The target is a DUF2378 family protein from Myxococcus, or possibly one domain of it. Its site combines a largely hydrophobic helical surface with neighbouring strands and loops, and a 92-residue minibinder lies across it using two helices.

Target sequence: METLEPKLVQGVTIQGLFDIALKERLSEGAWRALSAGGLDRSRPVRPTYPVATWLRWQNIVLRDLWPDAPLDEAWRRLGHTVMEGLLATVLGRMLGVGARALGPQFALAKLDHAFPGTGNYIRSHVRPVAPCRAELWLSDLNDRPTYYVGVLEAVLLLAGATSPRCTLLCREGDSGTYLLEWSV

Starting binder: DEEVDILKKEIENFFDKILKVFSVFNDILYSLSGPYLSDDDDPDDDDDLFEDVQDIYEDMIETLERLEEELIDMVKKYKKEKKKLKKEDEKK

Predicted starting complex, target first:
């Protein structure tokens, strides 16, 4: 089957973060560290990248942008920042147009099939609880539970929600389940 | 009301088709990208196979751009009909 396939993330996510969201926000020291870690901004973004590479780059970014914040808050802010960049890409704009037209429950239900941030290895499942309330399971948080708080808050806002609230309910191994609540 | 519901369902159906297109491209991209990303490989190894993956990625982007244009037009039509309906209700 696919047991030996590497875990990958999509280049559109890297492009959104480094070429759009962070273009003028990182120190030169951070850019040098990213370059030493294999980020080559002189070439077109690759279609995919290993998840381990992506995680190392995320840690460099965290330490530069929010060196004094608690780690959980830094991860949450990074989740927002990644989504900001992604939504400015061609794919992200299209997903945003659809999500806003169709609303939060629809957007959450479609994450499993088309969300570039999940790569080829993260599954998701949503269970609607009420019109403005849902539970969402992610198969692998890569030990960054508040990163996905930030991501999911951004997804809800994208879909037209106001006052989004995302709370980690539990973790089981690599996976986690979130309670999502919002206003319209 | 009925016309607004029809347009909403058309948008839902079109969005699902967009997601199916994206899913097919993703399956191909991930399947082909695995061989390029072995542990100690130089990013520039095996230019022929890398170019094929880049071509597929570019085709995906072009396809998504065309679909985005159609989706935007459908959403504009939907918003126009919703706005028209609200104004008719306010006059009652």
């Amino acid at each position: 089957m696919e047991t030996l396939e590497p875990k990958l993330v999509q280049g559109v996510t890297i492009q959104g973060l480094f070429d759009i969201a962070l273009k003028e926000r990182l120190s030169e020291g951070a850019w040098r560290a990213l370059s030493a870690g294999g980020l080559d901004r002189s070439r077109p973004v690759r279609p995919t990248y290993p998840v381990a590479t992506w995680l190392r780059w995320q840690n460099i970014v965290l330490r530069d942008l929010w060196p004094d914040a608690p780690l959980d808050e830094a991860w949450r802010r990074l989740g927002h920042t990644v989504m900001e960049g992604l939504l400015a890409t061609v794919l992200g704009r299209m997903l945003g147009v659809g999500a806003r037209a169709l609303g939060p429950q629809f957007a959450l239900a479609k994450l499993d099939h088309a969300f570039p941030g999940t790569g080829n290895y993260i599954r998701s499942h949503v269970r609607p609880v009420a019109p403005c309330r849902a539970e969402l399971w992610l198969s692998d948080l890569n030990d960054r539970p508040t990163y996905y708080v930030g991501v999911l808050e951004a997804v809800l806002l994208l879909a037209g929600a106001t006052s989004p609230r995302c709370t980690l309910l539990c973790r089981e191994g690599d996976s986690g389940t979130y309670l999502l609540e919002w206003s319209v | 009301d009925e016309e607004v519901d029809i347009l909403k369902k058309e948008i839902e159906n079109f969005f699902d088709k967009i997601l199916k297109v994206f899913s097919v491209f993703n399956d191909i991209l991930y399947s082909l990208s695995g061989p390029y990303l072995s542990d100690d490989d130089d990013p520039d190894d095996d230019d022929d196979l890398f170019e094929d993956v880049q071509d597929i990625y570019e085709d995906m982007i072009e396809t998504l751009e065309r679909l985005e244009e159609e989706l935007i037009d459908m959403v504009k039509k939907y918003k126009k009909e919703k706005k028209k309906l609200k104004k008719e209700d306010e006059k009652k």

All structures and binding outcomes here are computed by a model, not measured. Each candidate makes swaps in the current lead, the best design so far, which at first is the starting binder. Swapped residues always belong to the binder.

## Candidate 1

On helix 1, Phe15 packs against target Leu95, Gly98 and Phe106; on helix 2, Leu71 touches target Val97. Would Phe15Leu + Leu71Arg mature affinity?

Prediction: No, it erodes affinity. Arg71 adds target Met94, but Leu15 only grazes the ring's former partners. The smaller side chain probably underfills this hydrophobic patch.

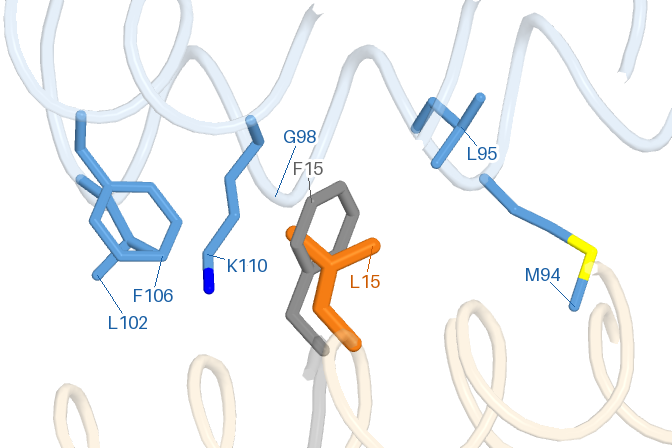
Phe15Leu near target Leu95, Gly98 and Phe106, with the old side chain gray, the new one orange and target residues blue. Only one of the repeated predictions is pictured each time, with dashes for its possible hydrogen bonds; some don't hold up in repeat predictions, and the text doesn't count them.

## Candidate 2

Asn26 hydrogen-bonds to target Gln10, while Glu68 forms a salt bridge with target Arg93 and touches Met94. Does Asn26Leu + Glu68His outperform the current lead at binding?

Prediction: No, it underperforms. Leu26 still touches target Gln10 and His68 still touches Met94, but the hydrogen bond and salt bridge disappear. Either loss could be responsible.

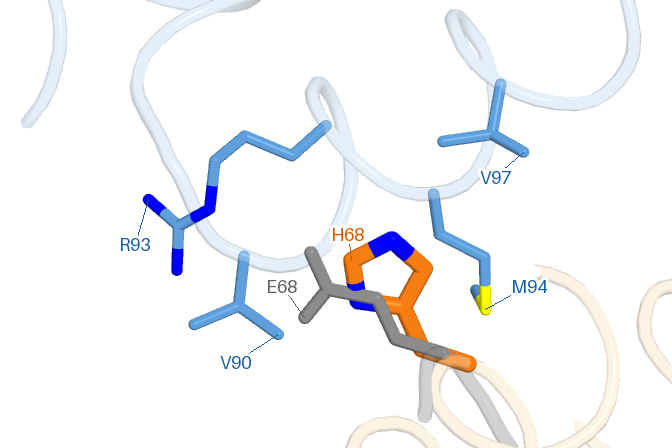
Glu68His beside target Arg93 and Met94.

## Candidate 3

Phe22 rests on target Gln10, Leu91 and Ala114. Leu29 and Gln54 only brush the target around Pro47. Would Phe22Tyr + Leu29Lys + Gln54Trp bind any differently?

Prediction: Yes, more weakly. Tyr22 trades target Gln10 and Ala114 for Gly117, Lys29 hydrogen-bonds to Gln10, and Trp54 covers the Val45–Pro47 loop. Burying a hydroxyl or a charge may cost more than these contacts return.

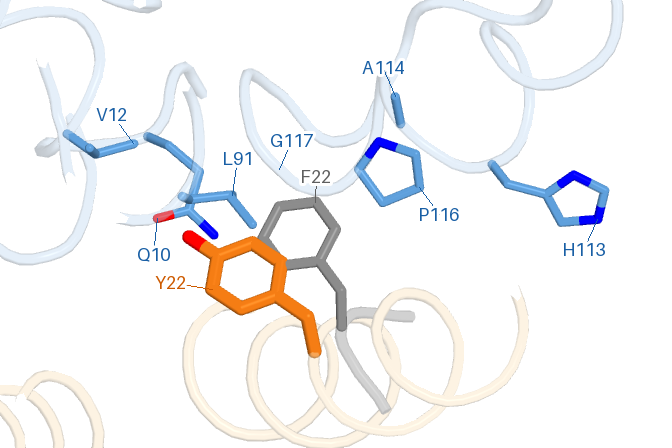
Phe22Tyr among target Gln10, Leu91, Ala114 and Gly117.

## Candidate 4

Ser33 hydrogen-bonds to target Thr48, and Glu68 pairs with target Arg93. Is Ser33Phe + Glu68Tyr enhancing, neutral or detrimental for affinity?

Prediction: Strongly detrimental. The binder cannot be placed reliably, so new contacts are unknown. Bulky rings may crowd sites that suit the original polar side chains.

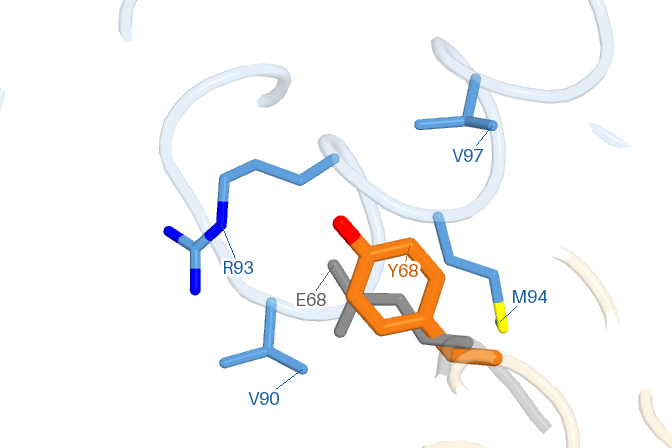
Glu68Tyr with target Val90, Arg93 and Met94.

## Candidate 5

On helix 2, Leu67 skims target Met94 and Ile72 meets target Val97. Would Leu67Phe + Ile72Glu make a stronger or weaker binder?

Prediction: Neither; it is comparable. Both new residues keep the same partners, suggesting edge positions with room for a ring or a charge.

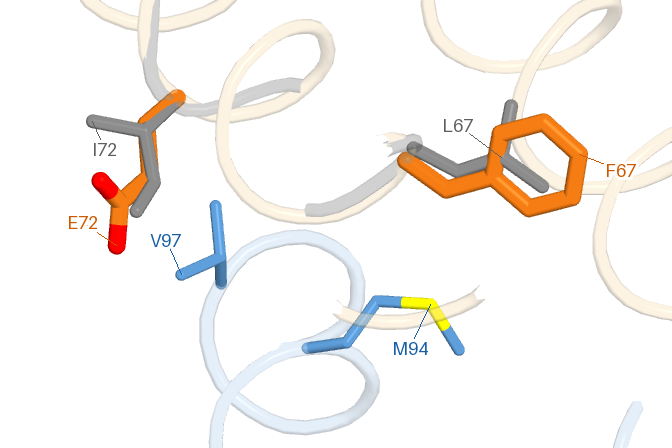
Leu67Phe and Ile72Glu near target Met94 and Val97.

## Candidate 6

Phe15 sits on the target's Leu95 patch. Tyr30 spans target Leu8, Gln10, Thr48, Gly119 and Asn120, hydrogen-bonding to Gln10. Does Phe15Lys + Tyr30Ile weaken or strengthen the grip?

Prediction: It weakens it greatly, leaving no trustworthy binding arrangement. A charge on the hydrophobic patch is a plausible cause, though Ile30 may contribute.

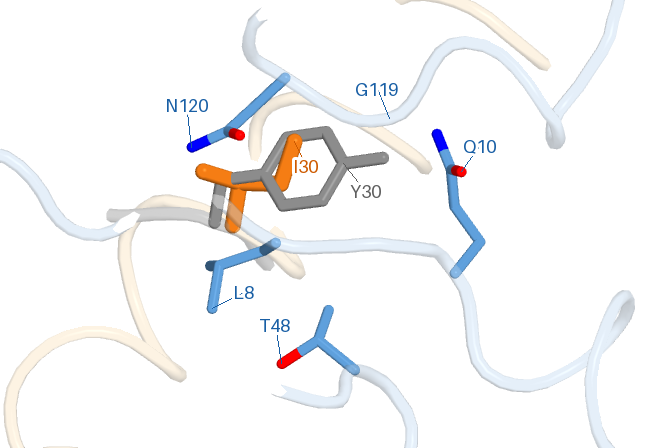
Tyr30Ile with target Leu8, Gln10 and Thr48.

## Candidate 7

Asp16 makes a salt bridge with target Lys110, and Leu29 grazes target Pro47. Would Asp16Trp + Leu29Tyr count as affinity maturation?

Prediction: No, affinity falls. Trp16 lies against target Lys110 and His113, while Tyr29 touches Gln10 and hydrogen-bonds to the Pro47 backbone. The added contacts may not repay the lost charge pair.

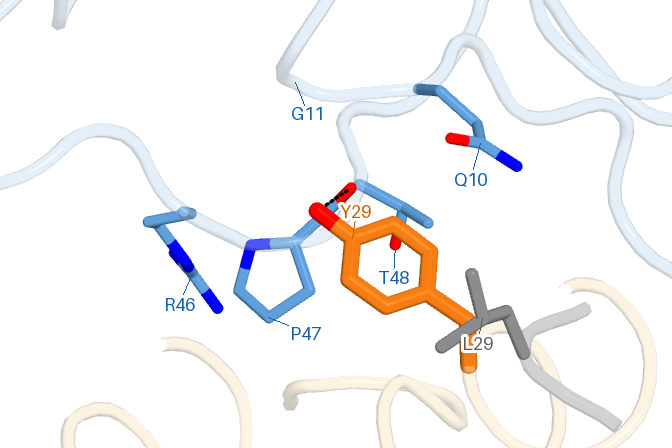
Leu29Tyr beside target Gln10 and Pro47.

## Candidate 8

Tyr30 reaches from target Leu8 across to Asn120, while Gln54 skims the target's Val45–Pro47 loop. Does Tyr30Leu + Gln54Glu outperform the current lead?

Prediction: No, they perform alike. Leu30 keeps only target Thr48, and Glu54 touches target Pro44. The contacts do not explain this tolerance, but the tyrosine appears replaceable.

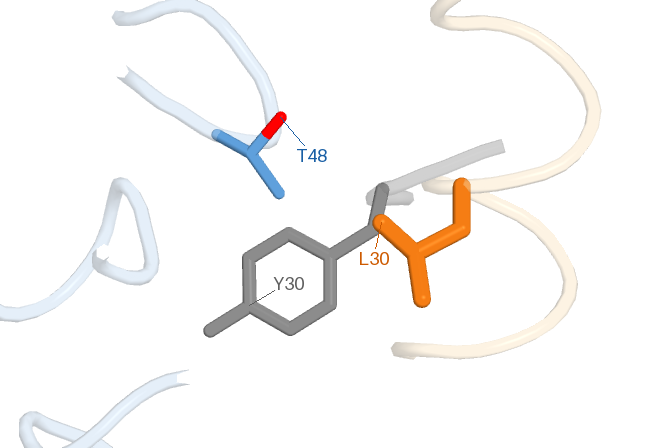
Tyr30Leu near target Thr48, with the old binder laid onto the new pose.

## Candidate 9

Along helix 1, Ile11 touches target Leu102, Tyr30 covers target Leu8 and Thr48, and Leu37 brushes target Arg46. Would Ile11Tyr + Tyr30Thr + Leu37Met change binding?

Prediction: Yes, it binds far more weakly, with no dependable placement. Unlike leucine, threonine and isoleucine branch at the beta carbon, which may suit helical position 30 poorly. Tyr11 could also be at fault.

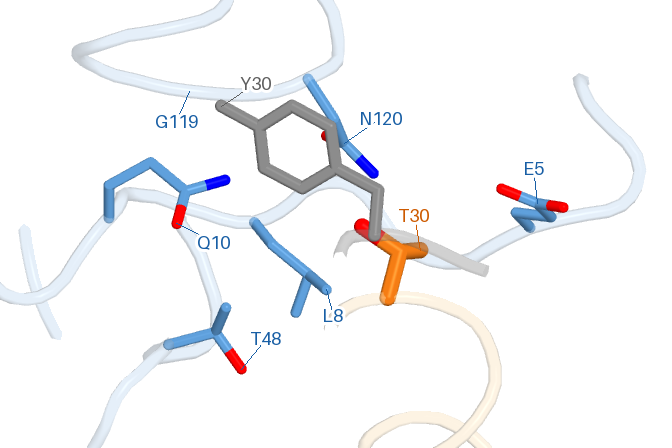
Tyr30Thr with target Leu8, Gln10 and Thr48.

## Candidate 10

Ile11 packs against target Leu102, and Glu65 against target Val90. How would you classify Ile11Arg + Glu65Gln: enhancing, neutral or detrimental?

Prediction: Severely detrimental, and the modelled complex is too uncertain to read. Gln65 is the milder change, so suspicion falls on position 11, where both arginine and tyrosine bring bulk and polarity to a hydrophobic contact.

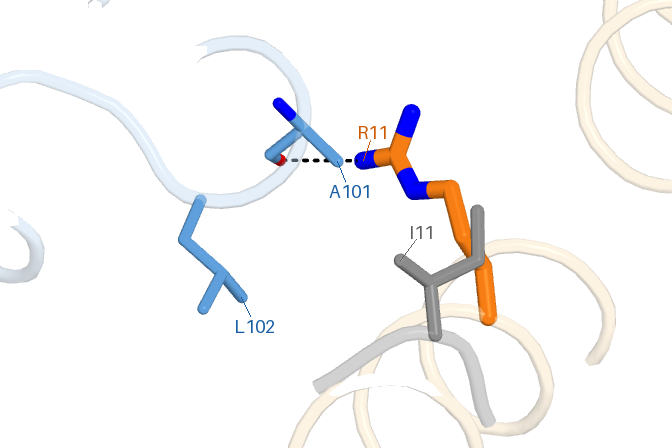
Ile11Arg beside target Ala101 and Leu102.

## Candidate 11

On helix 2, Tyr57 lies on target Pro47 and Ile72 on target Val97. Is the binder stronger or weaker with Tyr57Phe + Ile72Leu?

Prediction: Neither; it is much as before. Phe57 keeps target Pro47 and adds Val12 and Val45, while Leu72 keeps Val97. Both swaps preserve hydrophobic packing, and the hydroxyl seems dispensable.

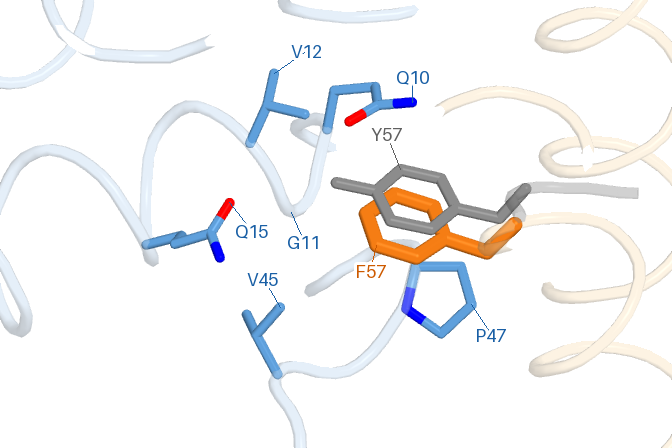
Tyr57Phe among target Val12, Val45 and Pro47.

## Candidate 12

Glu12 touches target Leu102 and Phe106, Phe50 rests on target Arg46, and Val75 meets target Val97 and Ala101. What does Glu12Phe + Phe50Met + Val75Gln do to the grip?

Prediction: It weakens it. Phe12 loses target Phe106, Met50 hardly reaches Arg46, and Gln75 loses Ala101. Thinner packing at both ends of the site is a likely reason.

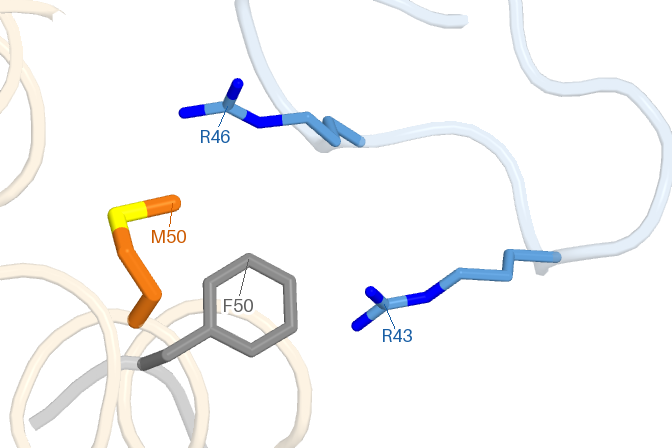
Phe50Met near target Arg43 and Arg46.

## Candidate 13

Gly34 has no stable partner, Phe50 touches target Arg46, and Leu64 packs against target Met94. Is Gly34Ser + Phe50Leu + Leu64Gln an affinity-maturing change?

Prediction: No, it erodes affinity. Ser34 hydrogen-bonds to target Glu5, Leu50 loses contact, and Gln64 shifts to target Leu91. A polar amide probably suits that hydrophobic surface less well than leucine.

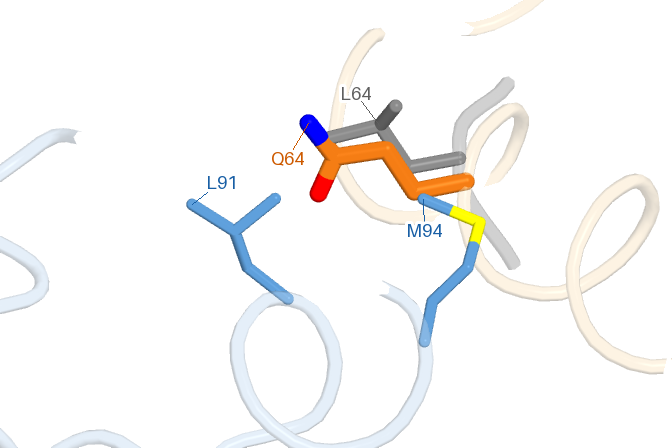
Leu64Gln beside target Leu91 and Met94.

## Candidate 14

Phe22 contacts target Gln10, Leu91 and Ala114, Leu29 grazes target Pro47, and Val75 touches target Val97 and Ala101. Does Phe22Val + Leu29Phe + Val75Ile beat the current lead?

Prediction: No, they bind about equally. Val22 retains only target Leu91, Phe29 settles onto Pro47, and Ile75 keeps valine's partners. All remain hydrophobic, and gains may offset losses.

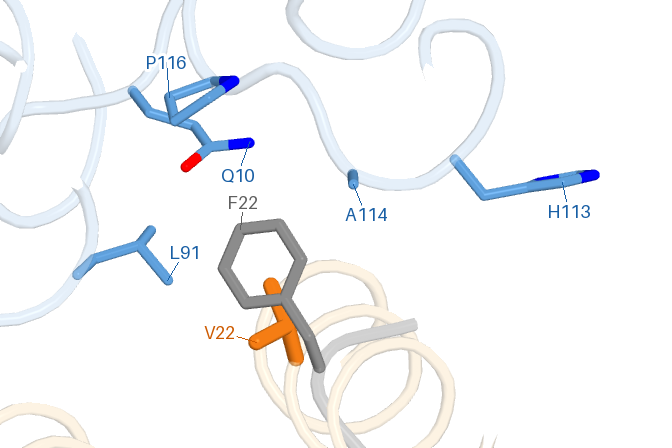
Phe22Val with target Gln10, Leu91 and Ala114.

## Candidate 15

Leu37 and Gln54 both make only glancing contact around target Arg46. Would Leu37Arg + Gln54Asn alter binding?

Prediction: No, essentially not. Arg37 finds no lasting partner and Asn54 just brushes target Pro44, so little seems gained or lost.

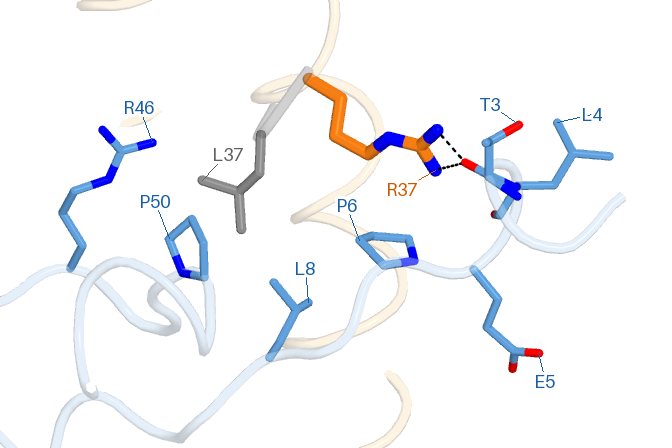
Leu37Arg near target Pro6, Leu8, Arg46 and Pro50.

## Candidate 16

Leu37 skims target Arg46, Phe50 packs against it, and Asp44 has no regular target contact. Is Leu37Met + Asp44Tyr + Phe50Gln enhancing, neutral or detrimental?

Prediction: Neutral. Met37 reaches target Pro50, and Tyr44 meets target Arg46 as Gln50 lets go. One ring may be standing in for another. Met37 is tolerated here, so it probably does not explain candidate 9.

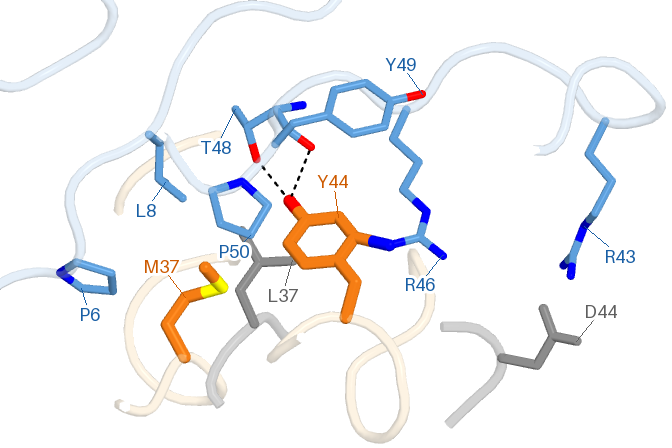
Leu37Met and Asp44Tyr around target Arg46 and Pro50.

## Candidate 17

Phe15 covers target Leu95, Gly98 and Phe106, while Leu37 scarcely reaches target Arg46. Would you call Phe15Tyr + Leu37Tyr a stronger or weaker binder?

Prediction: Stronger, and it becomes the current lead. Tyr15 keeps the ring's contacts, adds target Lys110 and hydrogen-bonds to the Leu95 backbone. Tyr37 packs against target Leu8 and Pro50 and hydrogen-bonds to the Thr48 backbone. Pairing ring packing with a backbone bond likely helps, though neither swap is tested alone.

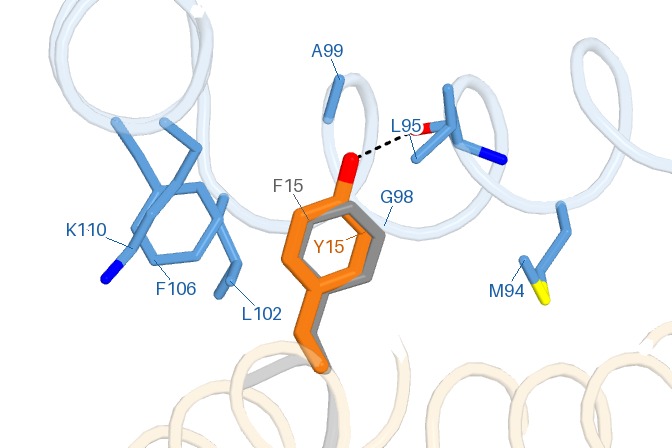
Phe15Tyr among target Leu95, Gly98, Phe106 and Lys110.

## Candidate 18

With Tyr15 and Tyr37 carried forward, Leu29 brushes target Gln10, Pro47 and Thr48, Gly34 skims target Pro6 and Leu8, and Val53 touches Pro47. Does Leu29Ile + Gly34Ala + Val53Ala weaken or strengthen the grip?

Prediction: It strengthens it, giving a new lead. Ala34 packs against target Pro6, Ile29 and Ala53 keep their predecessors' partners, and the binder's Phe50 gains target Pro47. Alanine favors helices more than glycine or valine does and may allow a closer fit, but the credit cannot be divided.

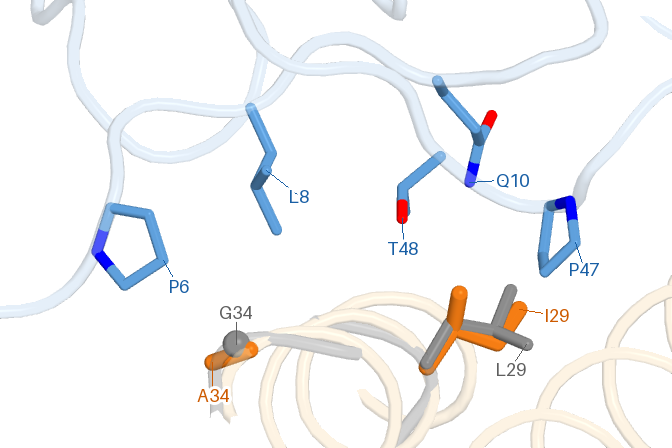
Leu29Ile and Gly34Ala near target Pro6, Gln10 and Pro47.

## What this target wants

The best design is candidate 18, carrying Phe15Tyr + Leu29Ile + Gly34Ala + Leu37Tyr + Val53Ala. It is predicted to bind far better than the starting binder, with a confidently modelled interface.

Final binder: DEEVDILKKEIENFYDKILKVFSVFNDIIYSLSAPYYSDDDDPDDDDDLFEDAQDIYEDMIETLERLEEELIDMVKKYKKEKKKLKKEDEKK

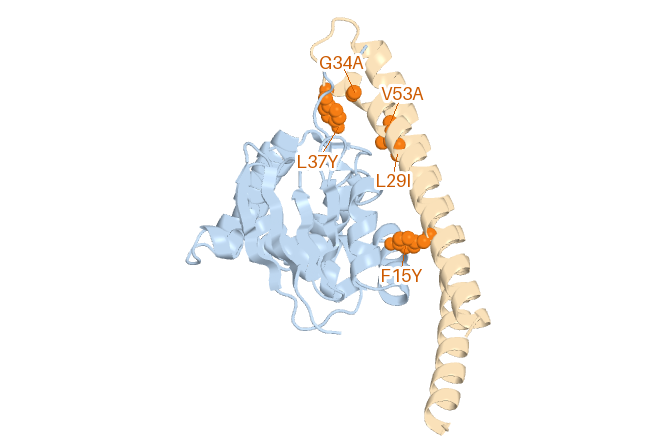
The whole final complex, target pale blue and binder pale orange, with side chains that differ from the start as orange spheres.

On the target's helical surface, the predictions favor an aromatic ring at binder position 15, particularly a tyrosine that reaches the target's Leu95 backbone. They also favor keeping hydrophobic side chains at binder positions 11, 22, 64 and 75, facing target Leu102, Leu91, Met94 and Val97 respectively. Alongside these, they favor retaining the binder's acids, Asp16 for target Lys110 and Glu68 for target Arg93.

On the strands and loops, the favored design keeps Asn26 and Ser33 for hydrogen bonds to target Gln10 and Thr48. It places Tyr37 across target Leu8 and Pro50, small alanines at 34 and 53 against target Pro6 and Pro47, and a nonpolar residue at 29. Binder positions 54, 67 and 72 look more forgiving, and 30 accepts leucine as well as tyrosine.

The predictions argue against positive charge at binder positions 11 and 15, bulky rings at 11, 33 and 68, beta-branched residues at 30, and trading salt bridges for packing. Since every swap comes with others, these preferences are inferences from combinations.